Researcher: The target is a BolA family transcriptional regulator from Gammaproteobacteria, possibly just one domain of it: MNEQDLMQRIKEIYPDAEISVAGESCSFEVNVTTPAFADMKSLQRQRSILTLFNQEIASGELHALTIRAKTPDEVAAS

The starting binder is a nanobody: QVQLQESGGGLVQAGGSLRLSCAASGRTDSLFMMGWFRQAPGKEREFVTAIITIDDSANYADSVKGRFTISRDNAKNTAYLQMNSLKPEDTAVYYCAGWSVDLGRISGFERYWGQGTQVTVSS

Co-folded model of the target and the binder:
């Protein structure tokens, strides 16, 4: 798994998202910004992204995925 | 903090069926996946199947496709493994697994194991 694979899978469910990815091998950090999160609690945002990598998580290929999931308004307010 | 408890294991003849259950308790609203692994004597624990809690979509190891079905009851926080057309090669300890969102961990998630339940398929 690489950064492009992560970005592509997230983009498929959140096509308007701004995404940045860091990391390599088995551990990644992603920032995902989209207005689609406005109606979602933080736990729901995390679950929606983690499930995209269910096979890699189950197999142990992916050891860590740290997700920062915010709306544009939440980013601007910080 | 999720606790998993398996039940339903036992001895069954080849060609028979068995249904395993895995009841989850604790912080179950954070679970995003539940599944089953198995470990035969002298072998490493291997993936069998997993189900996604959002939409109940499932993945299966090739060795069990068409014979095993995973399902769950969201109200009971329980996953089920229906095992049909059992073979002696299916003999193993079956472990329930659960994966939860964990915002306090660098990894972003945590995996939990049950205690295991023995399934023995006789010829």
């Amino acid at each position: 798994m690489n950064e492009q694979d992560l970005m592509q899978r997230i983009k498929e469910i959140y096509p308007d998202a701004e995404i940045s990815v860091a990391g390599e091998s088995c551990s990644f950090e992603v920032n995902v910004t989209t207005p689609a999160f406005a109606d979602m609690k933080s736990l729901q945002r995390q679950r929606s992204i983690l499930t995209l990598f269910n096979q890699e998580i189950a197999s142990g290929e992916l050891h860590a995925l740290t997700i920062r999931a915010k709306t544009p308004d939440e980013v601007a307010a910080s | 903090q999720v606790q998993l408890q398996e039940s339903g294991g036992g001895l069954v003849q080849a060609g028979g069926s068995l249904r395993l259950s895995c009841a989850a308790s604790g912080r179950t609203d954070s679970l995003f996946m539940m599944g089953w692994f198995r470990q035969a004597p002298g072998k490493e624990r291997e993936f069998v199947t997993a189900i996604i809690t959002i939409d109940d979509s499932a993945n299966y190891a090739d060795s069990v496709k068409g014979r095993f079905t995973i399902s769950r009851d969201n109200a009971k926080n329980t996953a089920y493994l229906q095992m049909n057309s059992l073979k002696p090669e299916d003999t193993a300890v079956y472990y329930c697994a659960g994966w939860s969102v964990d915002l306090g961990r660098i990894s972003g998630f945590e995996r939990y194991w049950g205690q295991g339940t023995q399934v023995t398929v006789s010829s």

Where do they meet?

Modeller: The site is mainly helical, running from target Leu43 to Ala58, with a loop at Leu62 and His63 and a strand at Ala64 and Leu65. The binder's CDR1 and CDR2 lie against the helical part, while CDR3 also reaches the strand. Numbering is sequential along each chain, with no antibody scheme. All structures and outcomes here are computed predictions, untested by experiment. Each round is compared with the template, the leading design at that point.

Researcher: The first round combines Leu31Tyr in CDR1, Thr53Asp in CDR2 and Ser107Asn in CDR3. What happens?

Modeller: The set is expected to reduce affinity, so it is dropped. Positions 31 and 107 keep their backbone hydrogen bonds to target Arg47 and Leu65, and Asp53 turns a hydrogen bond with Arg47 into a salt bridge. That looks favorable, so the contacts leave the decline unexplained.

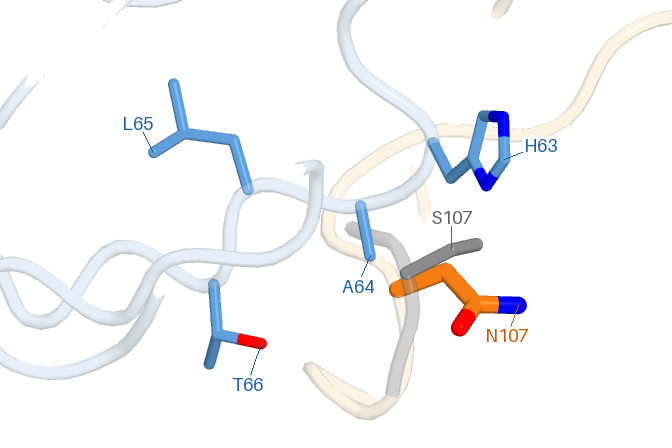
Ser107Asn beside target His63 to Thr66, with the old side chain gray, the new one orange and target residues blue. These views use one predicted model apiece and draw its polar contacts as dashes; a bond that most other predictions lack is treated as absent in the text.

Researcher: What about Asp29Leu, Leu31Met and Met33Tyr, all in CDR1?

Modeller: They are expected to reduce affinity sharply, and the template stands. Asp29 only grazes the target, but Leu31's backbone binds target Arg47, and Met33 rests against target Asn54 and Ile57. The variant has no reliable placement. A rigid ring might fit poorly where flexible methionine sits, though any of the three could be responsible.

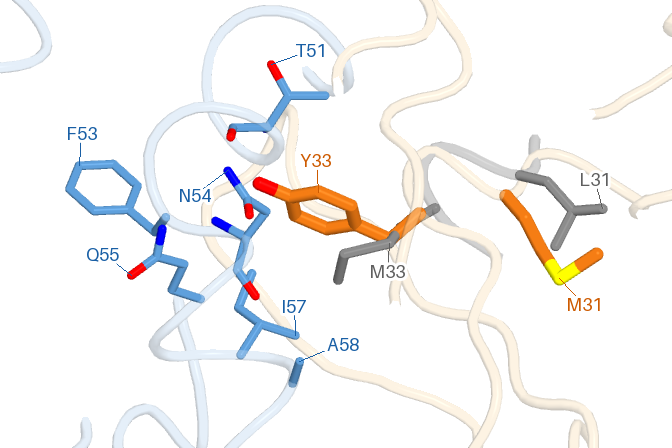
Met33Tyr and Leu31Met, overlaid on the template's pose near target Thr51, Asn54 and Ile57.

Researcher: And Leu31Phe and Thr53Ile, with Gly108Arg in CDR3?

Modeller: This trio is expected to reduce affinity greatly and is discarded, with its binding mode uncertain. Isoleucine lacks the hydroxyl that Thr53 can offer target Arg47, and arginine adds bulk and charge where Gly108 skims target Leu50 and Leu65. Either might hurt, as might the ring at 31.

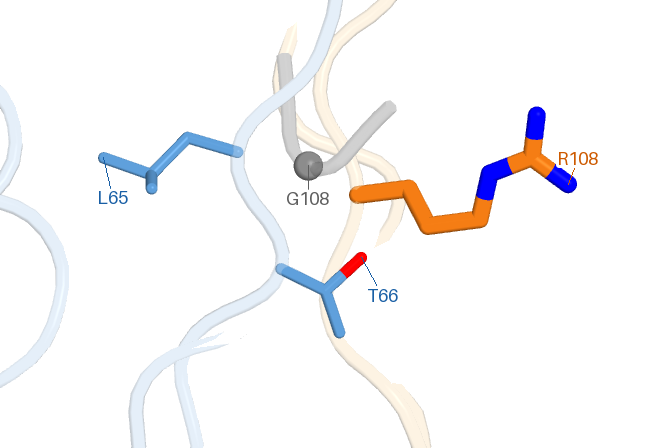
Gly108Arg near target Leu65 and Thr66.

Researcher: What does Ser107Gly do alone?

Modeller: It is expected to leave affinity about the same, and the template keeps serine. Ser107 touches target Ala64 and pairs with Leu65 backbone to backbone, whereas glycine makes only glancing contacts. Binder Leu31 and Ile106 also lose backbone hydrogen bonds, but Leu103 and Ile106 gain packing against target Leu43 and Thr66, which may compensate.

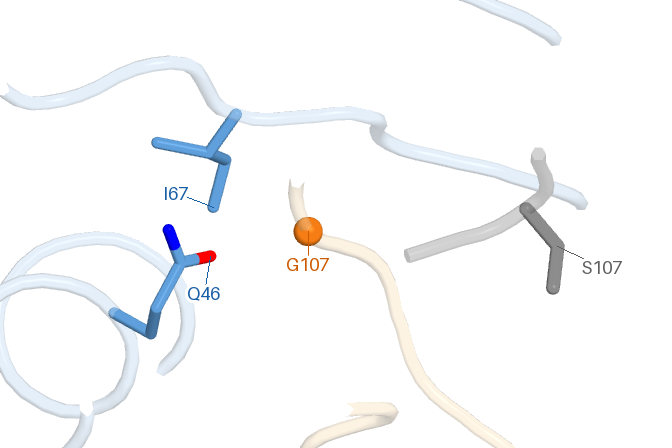
Ser107Gly near target Gln46 and Ile67, with the old binder overlaid on the new pose.

Researcher: How does Arg105Ser, in CDR3, fare?

Modeller: It is expected to enhance affinity, and this variant becomes the template. Neither side chain makes lasting contact with the target, so the interface gives no direct explanation. An effect on loop shape or overall charge is possible.

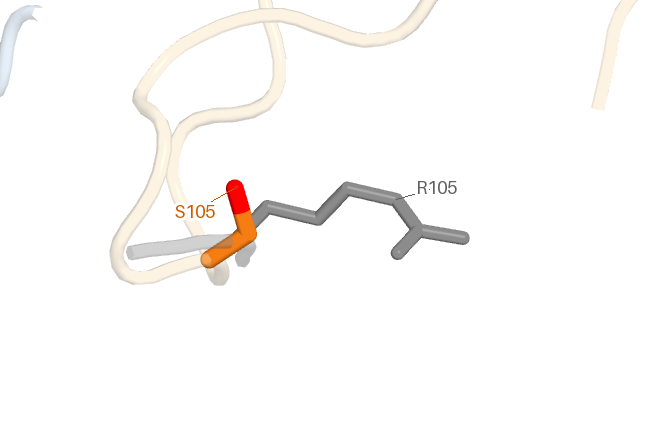
Arg105Ser, with no target residue close enough to be drawn.

Researcher: What about Trp99Ile, also in CDR3?

Modeller: That is expected to reduce affinity, so tryptophan stays. Its broad ring covers target Ile57 and Ala58, while isoleucine reaches only Ile57. Some contacts appear elsewhere, but binder Phe32 loses target Ile57, Ile52 loses Thr51, and Thr53 loses its bond to Arg47. The ring may help seat the other loops.

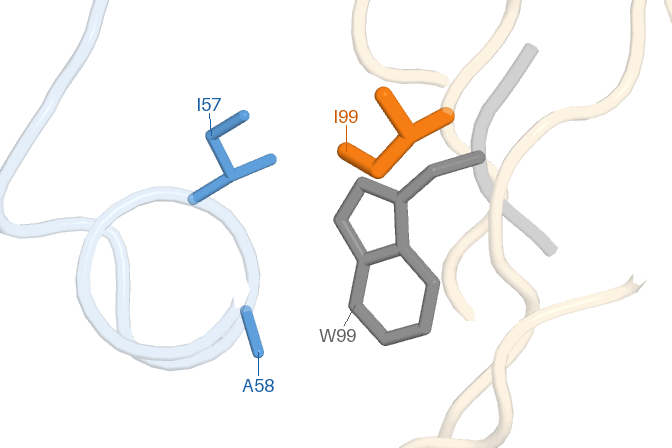
Trp99Ile beside target Ile57 and Ala58.

Researcher: Suppose Met33His in CDR1 comes with Ile106Glu and Ser107Phe in CDR3?

Modeller: Together they are expected to reduce affinity steeply, and none is kept. In the template, Met33 lies against target Asn54, Ile57 and Ala58, while the backbones of 106 and 107 bond to the target's Thr66 and Leu65. No dependable complex emerges for the variant. A polar ring at 33 or crowding along the strand could be the cause.

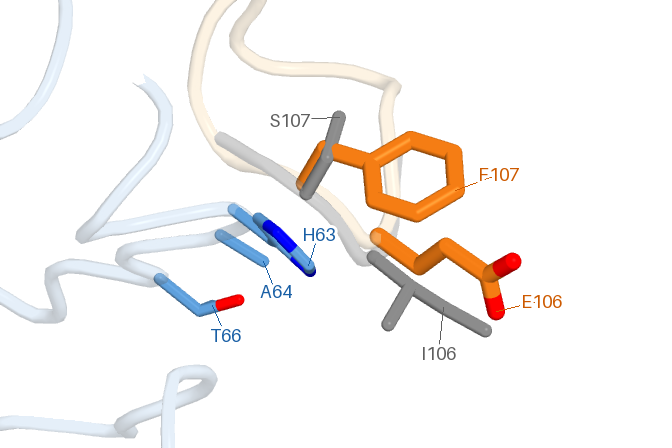
Ser107Phe and Ile106Glu near target His63, Ala64 and Thr66.

Researcher: And Asp29Ser and Ser30Tyr in CDR1, with Ile52Ser in CDR2?

Modeller: These are expected to enhance affinity, and all three enter the template. Position 29 trades contact with target Leu43 for a backbone hydrogen bond to Arg47, and Tyr30 leans on Leu43, which serine only brushed. Ser52 replaces isoleucine's packing against target Thr51 and Asn54 with a hydrogen bond to Thr51, although binder Asn59 loses its bond to Asn54. A hydroxyl plausibly suits that polar spot, but its share cannot be separated.

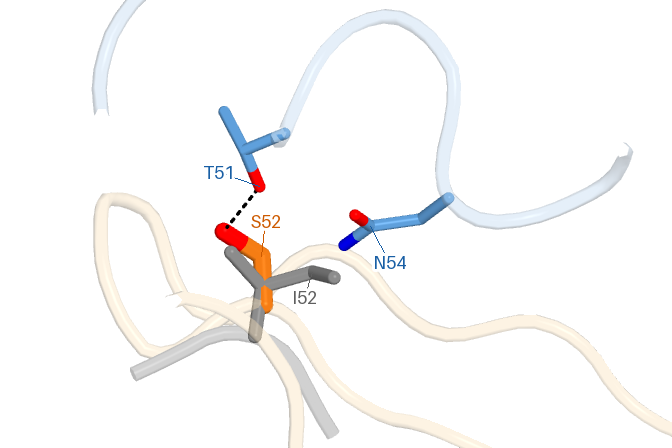
Ile52Ser beside target Thr51 and Asn54.

Researcher: What comes of Tyr30Ser in CDR1, plus Ile106Asp and Phe109Trp in CDR3?

Modeller: The combination is expected to enhance affinity and becomes the template. Phe109 meets target Ile57, His63 and Ala64, and the larger tryptophan adds Leu50 and Leu62. Ser30 still reaches target Leu43, while Asp106 gives up the backbone bond to Thr66. Binder Phe32 gains packing with target Thr51, and Val101 loses Leu50. Fuller coverage of a largely hydrophobic patch is a plausible reason, though tryptophan is not tried alone.

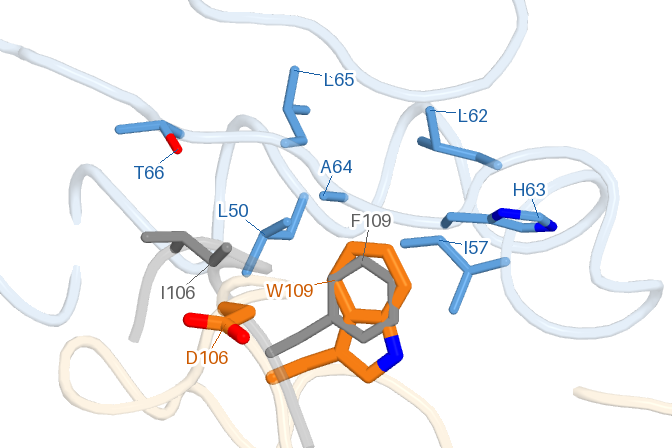
Phe109Trp and Ile106Asp near target Leu50, Ile57 and Leu62 to Thr66.

Researcher: How about Met33Leu, Ser52Gly and Trp109Tyr, one in each CDR?

Modeller: They are expected to reduce affinity, so the template is unchanged. Leu33 keeps methionine's partners, but Gly52 cannot make serine's hydrogen bond to target Thr51. Tyr109 exchanges packing with target Leu62 and His63 for hydrogen bonds to their backbone. Binder Asp106 gains a backbone bond to target Thr66, but Phe32 loses Arg47 and Thr51. The new bonds apparently fail to offset the losses.

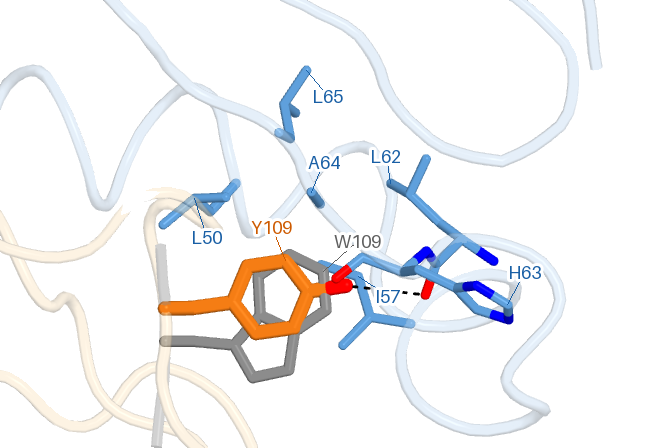
Trp109Tyr among target Leu50, Ile57 and Leu62 to Leu65.

Researcher: What does Ser29Asp, in CDR1, do by itself?

Modeller: Affinity is expected to hold roughly steady, and serine stays. Both residues bond to target Arg47 through their backbone, which may be why the side chain matters little between these two. It also hints that the earlier gain owed little to Asp29Ser.

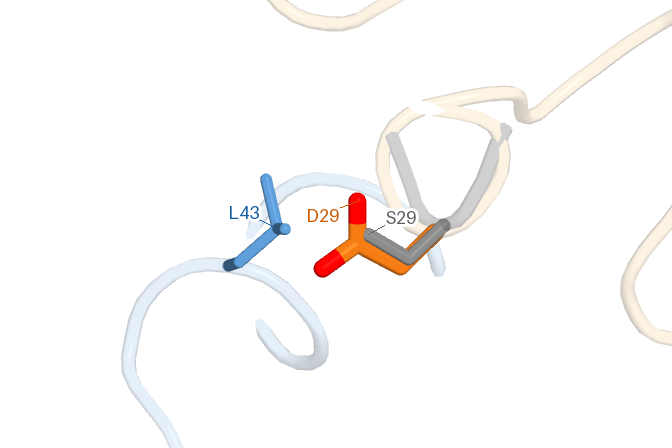
Ser29Asp near target Leu43.

Researcher: And Ser29Ile and Phe32Val in CDR1, with Gly108Glu in CDR3?

Modeller: This set is expected to reduce affinity heavily and is not carried forward. The variant cannot be placed with confidence. In the template, Phe32 spans target Arg47, Leu50, Thr51 and Ile57, probably too wide a reach for valine. Branching at 29, by target Arg47, or a charge replacing Gly108 near the strand could also contribute.

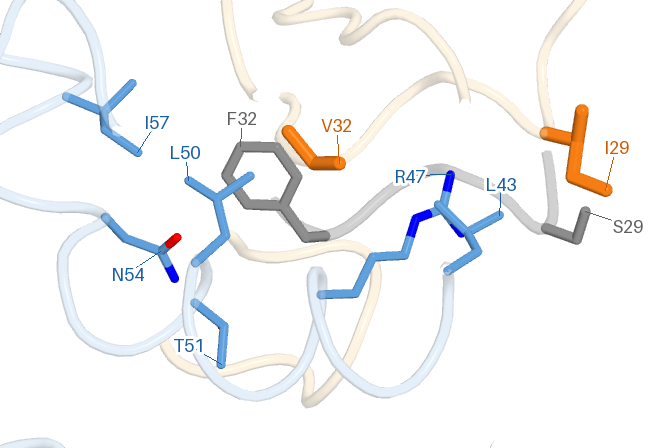
Phe32Val and Ser29Ile near target Leu43, Arg47, Leu50, Thr51 and Ile57.

Researcher: What about Phe32Leu alone?

Modeller: That one substitution is expected to reduce affinity greatly, so phenylalanine remains. Leucine still meets target Arg47 and Leu50, but loses Ile57 and Thr51, including the backbone hydrogen bond to Thr51. Binder Val101 shifts from target Gln46 to Leu50. Hydrophobicity alone seems insufficient, and the ring's size and flat shape probably matter.

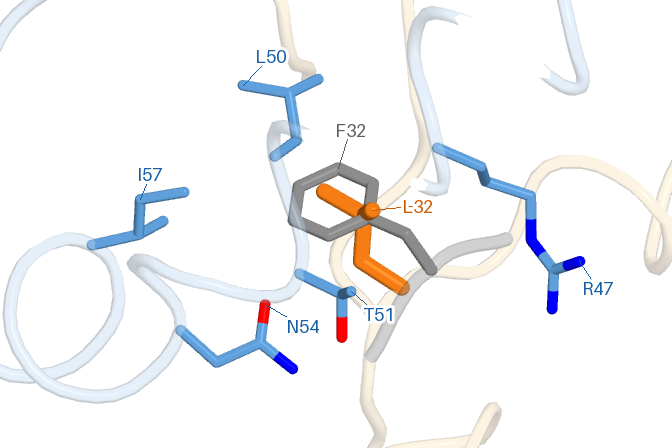
Phe32Leu beside target Arg47, Leu50, Thr51, Asn54 and Ile57.

Researcher: What follows from Ser30Gly and Leu31Thr in CDR1, with Ser52Tyr in CDR2?

Modeller: They are expected to reduce affinity by a wide margin, and the template holds. Its Ser30 touches target Leu43, Leu31 bonds to Arg47, and Ser52 bonds to Thr51, whereas the variant's position is unresolved. Tyrosine may be too large to sit where serine does, or the other two may unsettle CDR1.

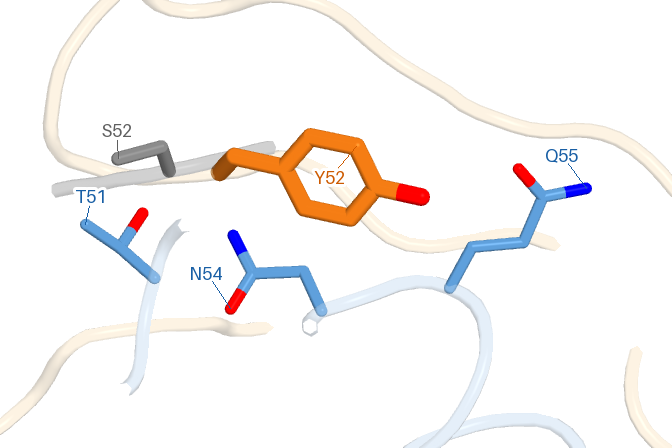
Ser52Tyr near target Thr51, Asn54 and Gln55.

Researcher: And Leu31Asp and Met33Lys in CDR1, with Ile54Leu in CDR2?

Modeller: These are expected to reduce affinity severely and are set aside, with no trustworthy arrangement to inspect. Lysine would bring a charge to methionine's place by target Ile57 and Ala58, which could be costly. Position 31 also gains a charge, and leucine reshapes the side chain resting on target Arg47 and Thr51, so the cause stays open.

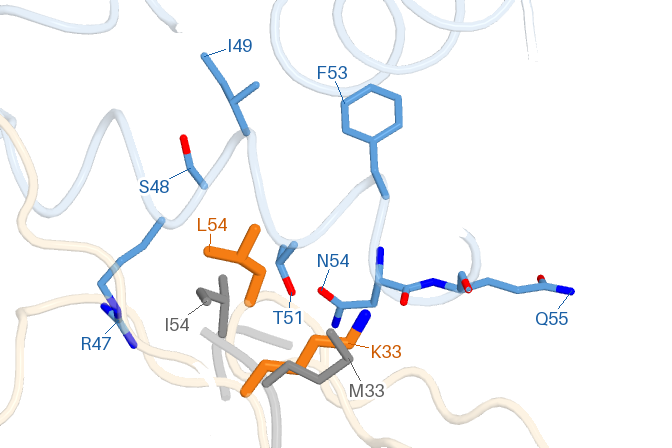
Met33Lys and Ile54Leu, overlaid on the template's pose near target Arg47, Thr51 and Asn54.

Researcher: What does Phe32Asp, in CDR1, do?

Modeller: It is expected to reduce affinity drastically, so Phe32 is retained. Aspartate forms a salt bridge with target Arg47 but abandons Leu50, Thr51 and Ile57. Binder Ser29 and Leu31 lose their backbone bonds to Arg47, and Ser30 leaves target Leu43, with only scattered gains in CDR3. As with leucine, losing the ring appears to be the problem, and a charge pair does not make up for it.

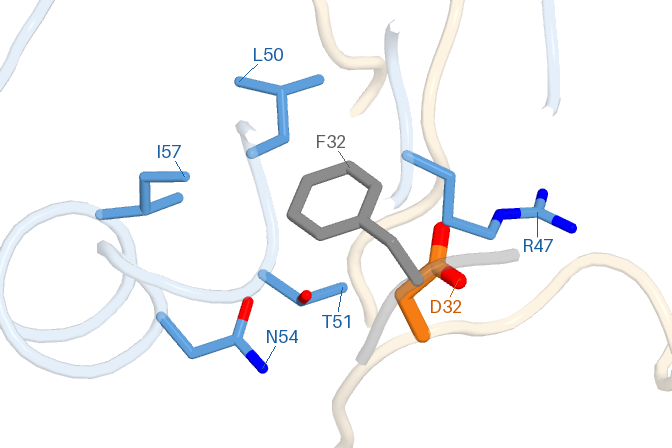
Phe32Asp beside target Arg47, Leu50, Thr51, Asn54 and Ile57.

Researcher: Which design comes out best overall?

Modeller: The template carrying Asp29Ser, Ile52Ser, Arg105Ser, Ile106Asp and Phe109Trp. It is expected to enhance affinity greatly over the start, and its interface is predicted with confidence. Its sequence is: QVQLQESGGGLVQAGGSLRLSCAASGRTSSLFMMGWFRQAPGKEREFVTAISTIDDSANYADSVKGRFTISRDNAKNTAYLQMNSLKPEDTAVYYCAGWSVDLGSDSGWERYWGQGTQVTVSS

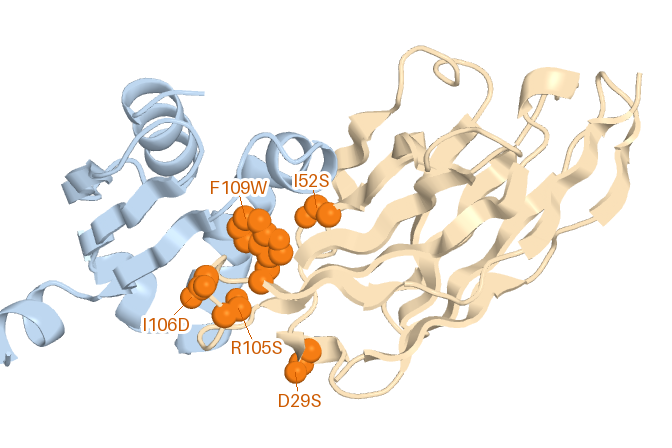
The whole final complex, with the target pale blue, the binder pale orange and side chains that differ from the start as orange spheres.

Researcher: So what does this target want from a binder?

Modeller: The predictions favor large aromatic side chains over the hydrophobic surface around target Leu50 and Ile57. Single substitutions support binder Phe32 most strongly, then Trp99. Trp109 extends that cover to target Leu62, His63 and Ala64, though its evidence comes from combinations. Binder Met33, Ile54 and Val101 supply further nonpolar contact.

Around that core, the favored design offers hydrogen bonds to target Arg47 from Thr53 and the backbones of 29 and 31, and to target Thr51 from a small polar Ser52. Binder Ser107 pairs with the strand, although glycine is tolerated, and serine is preferred to arginine at 105.

The predictions argue against shrinking positions 32 or 99, or sacrificing packing for a salt bridge to target Arg47. Rings or charges at 33, a bulky 52 and charges at 108 also warrant caution, though each appears only alongside other substitutions.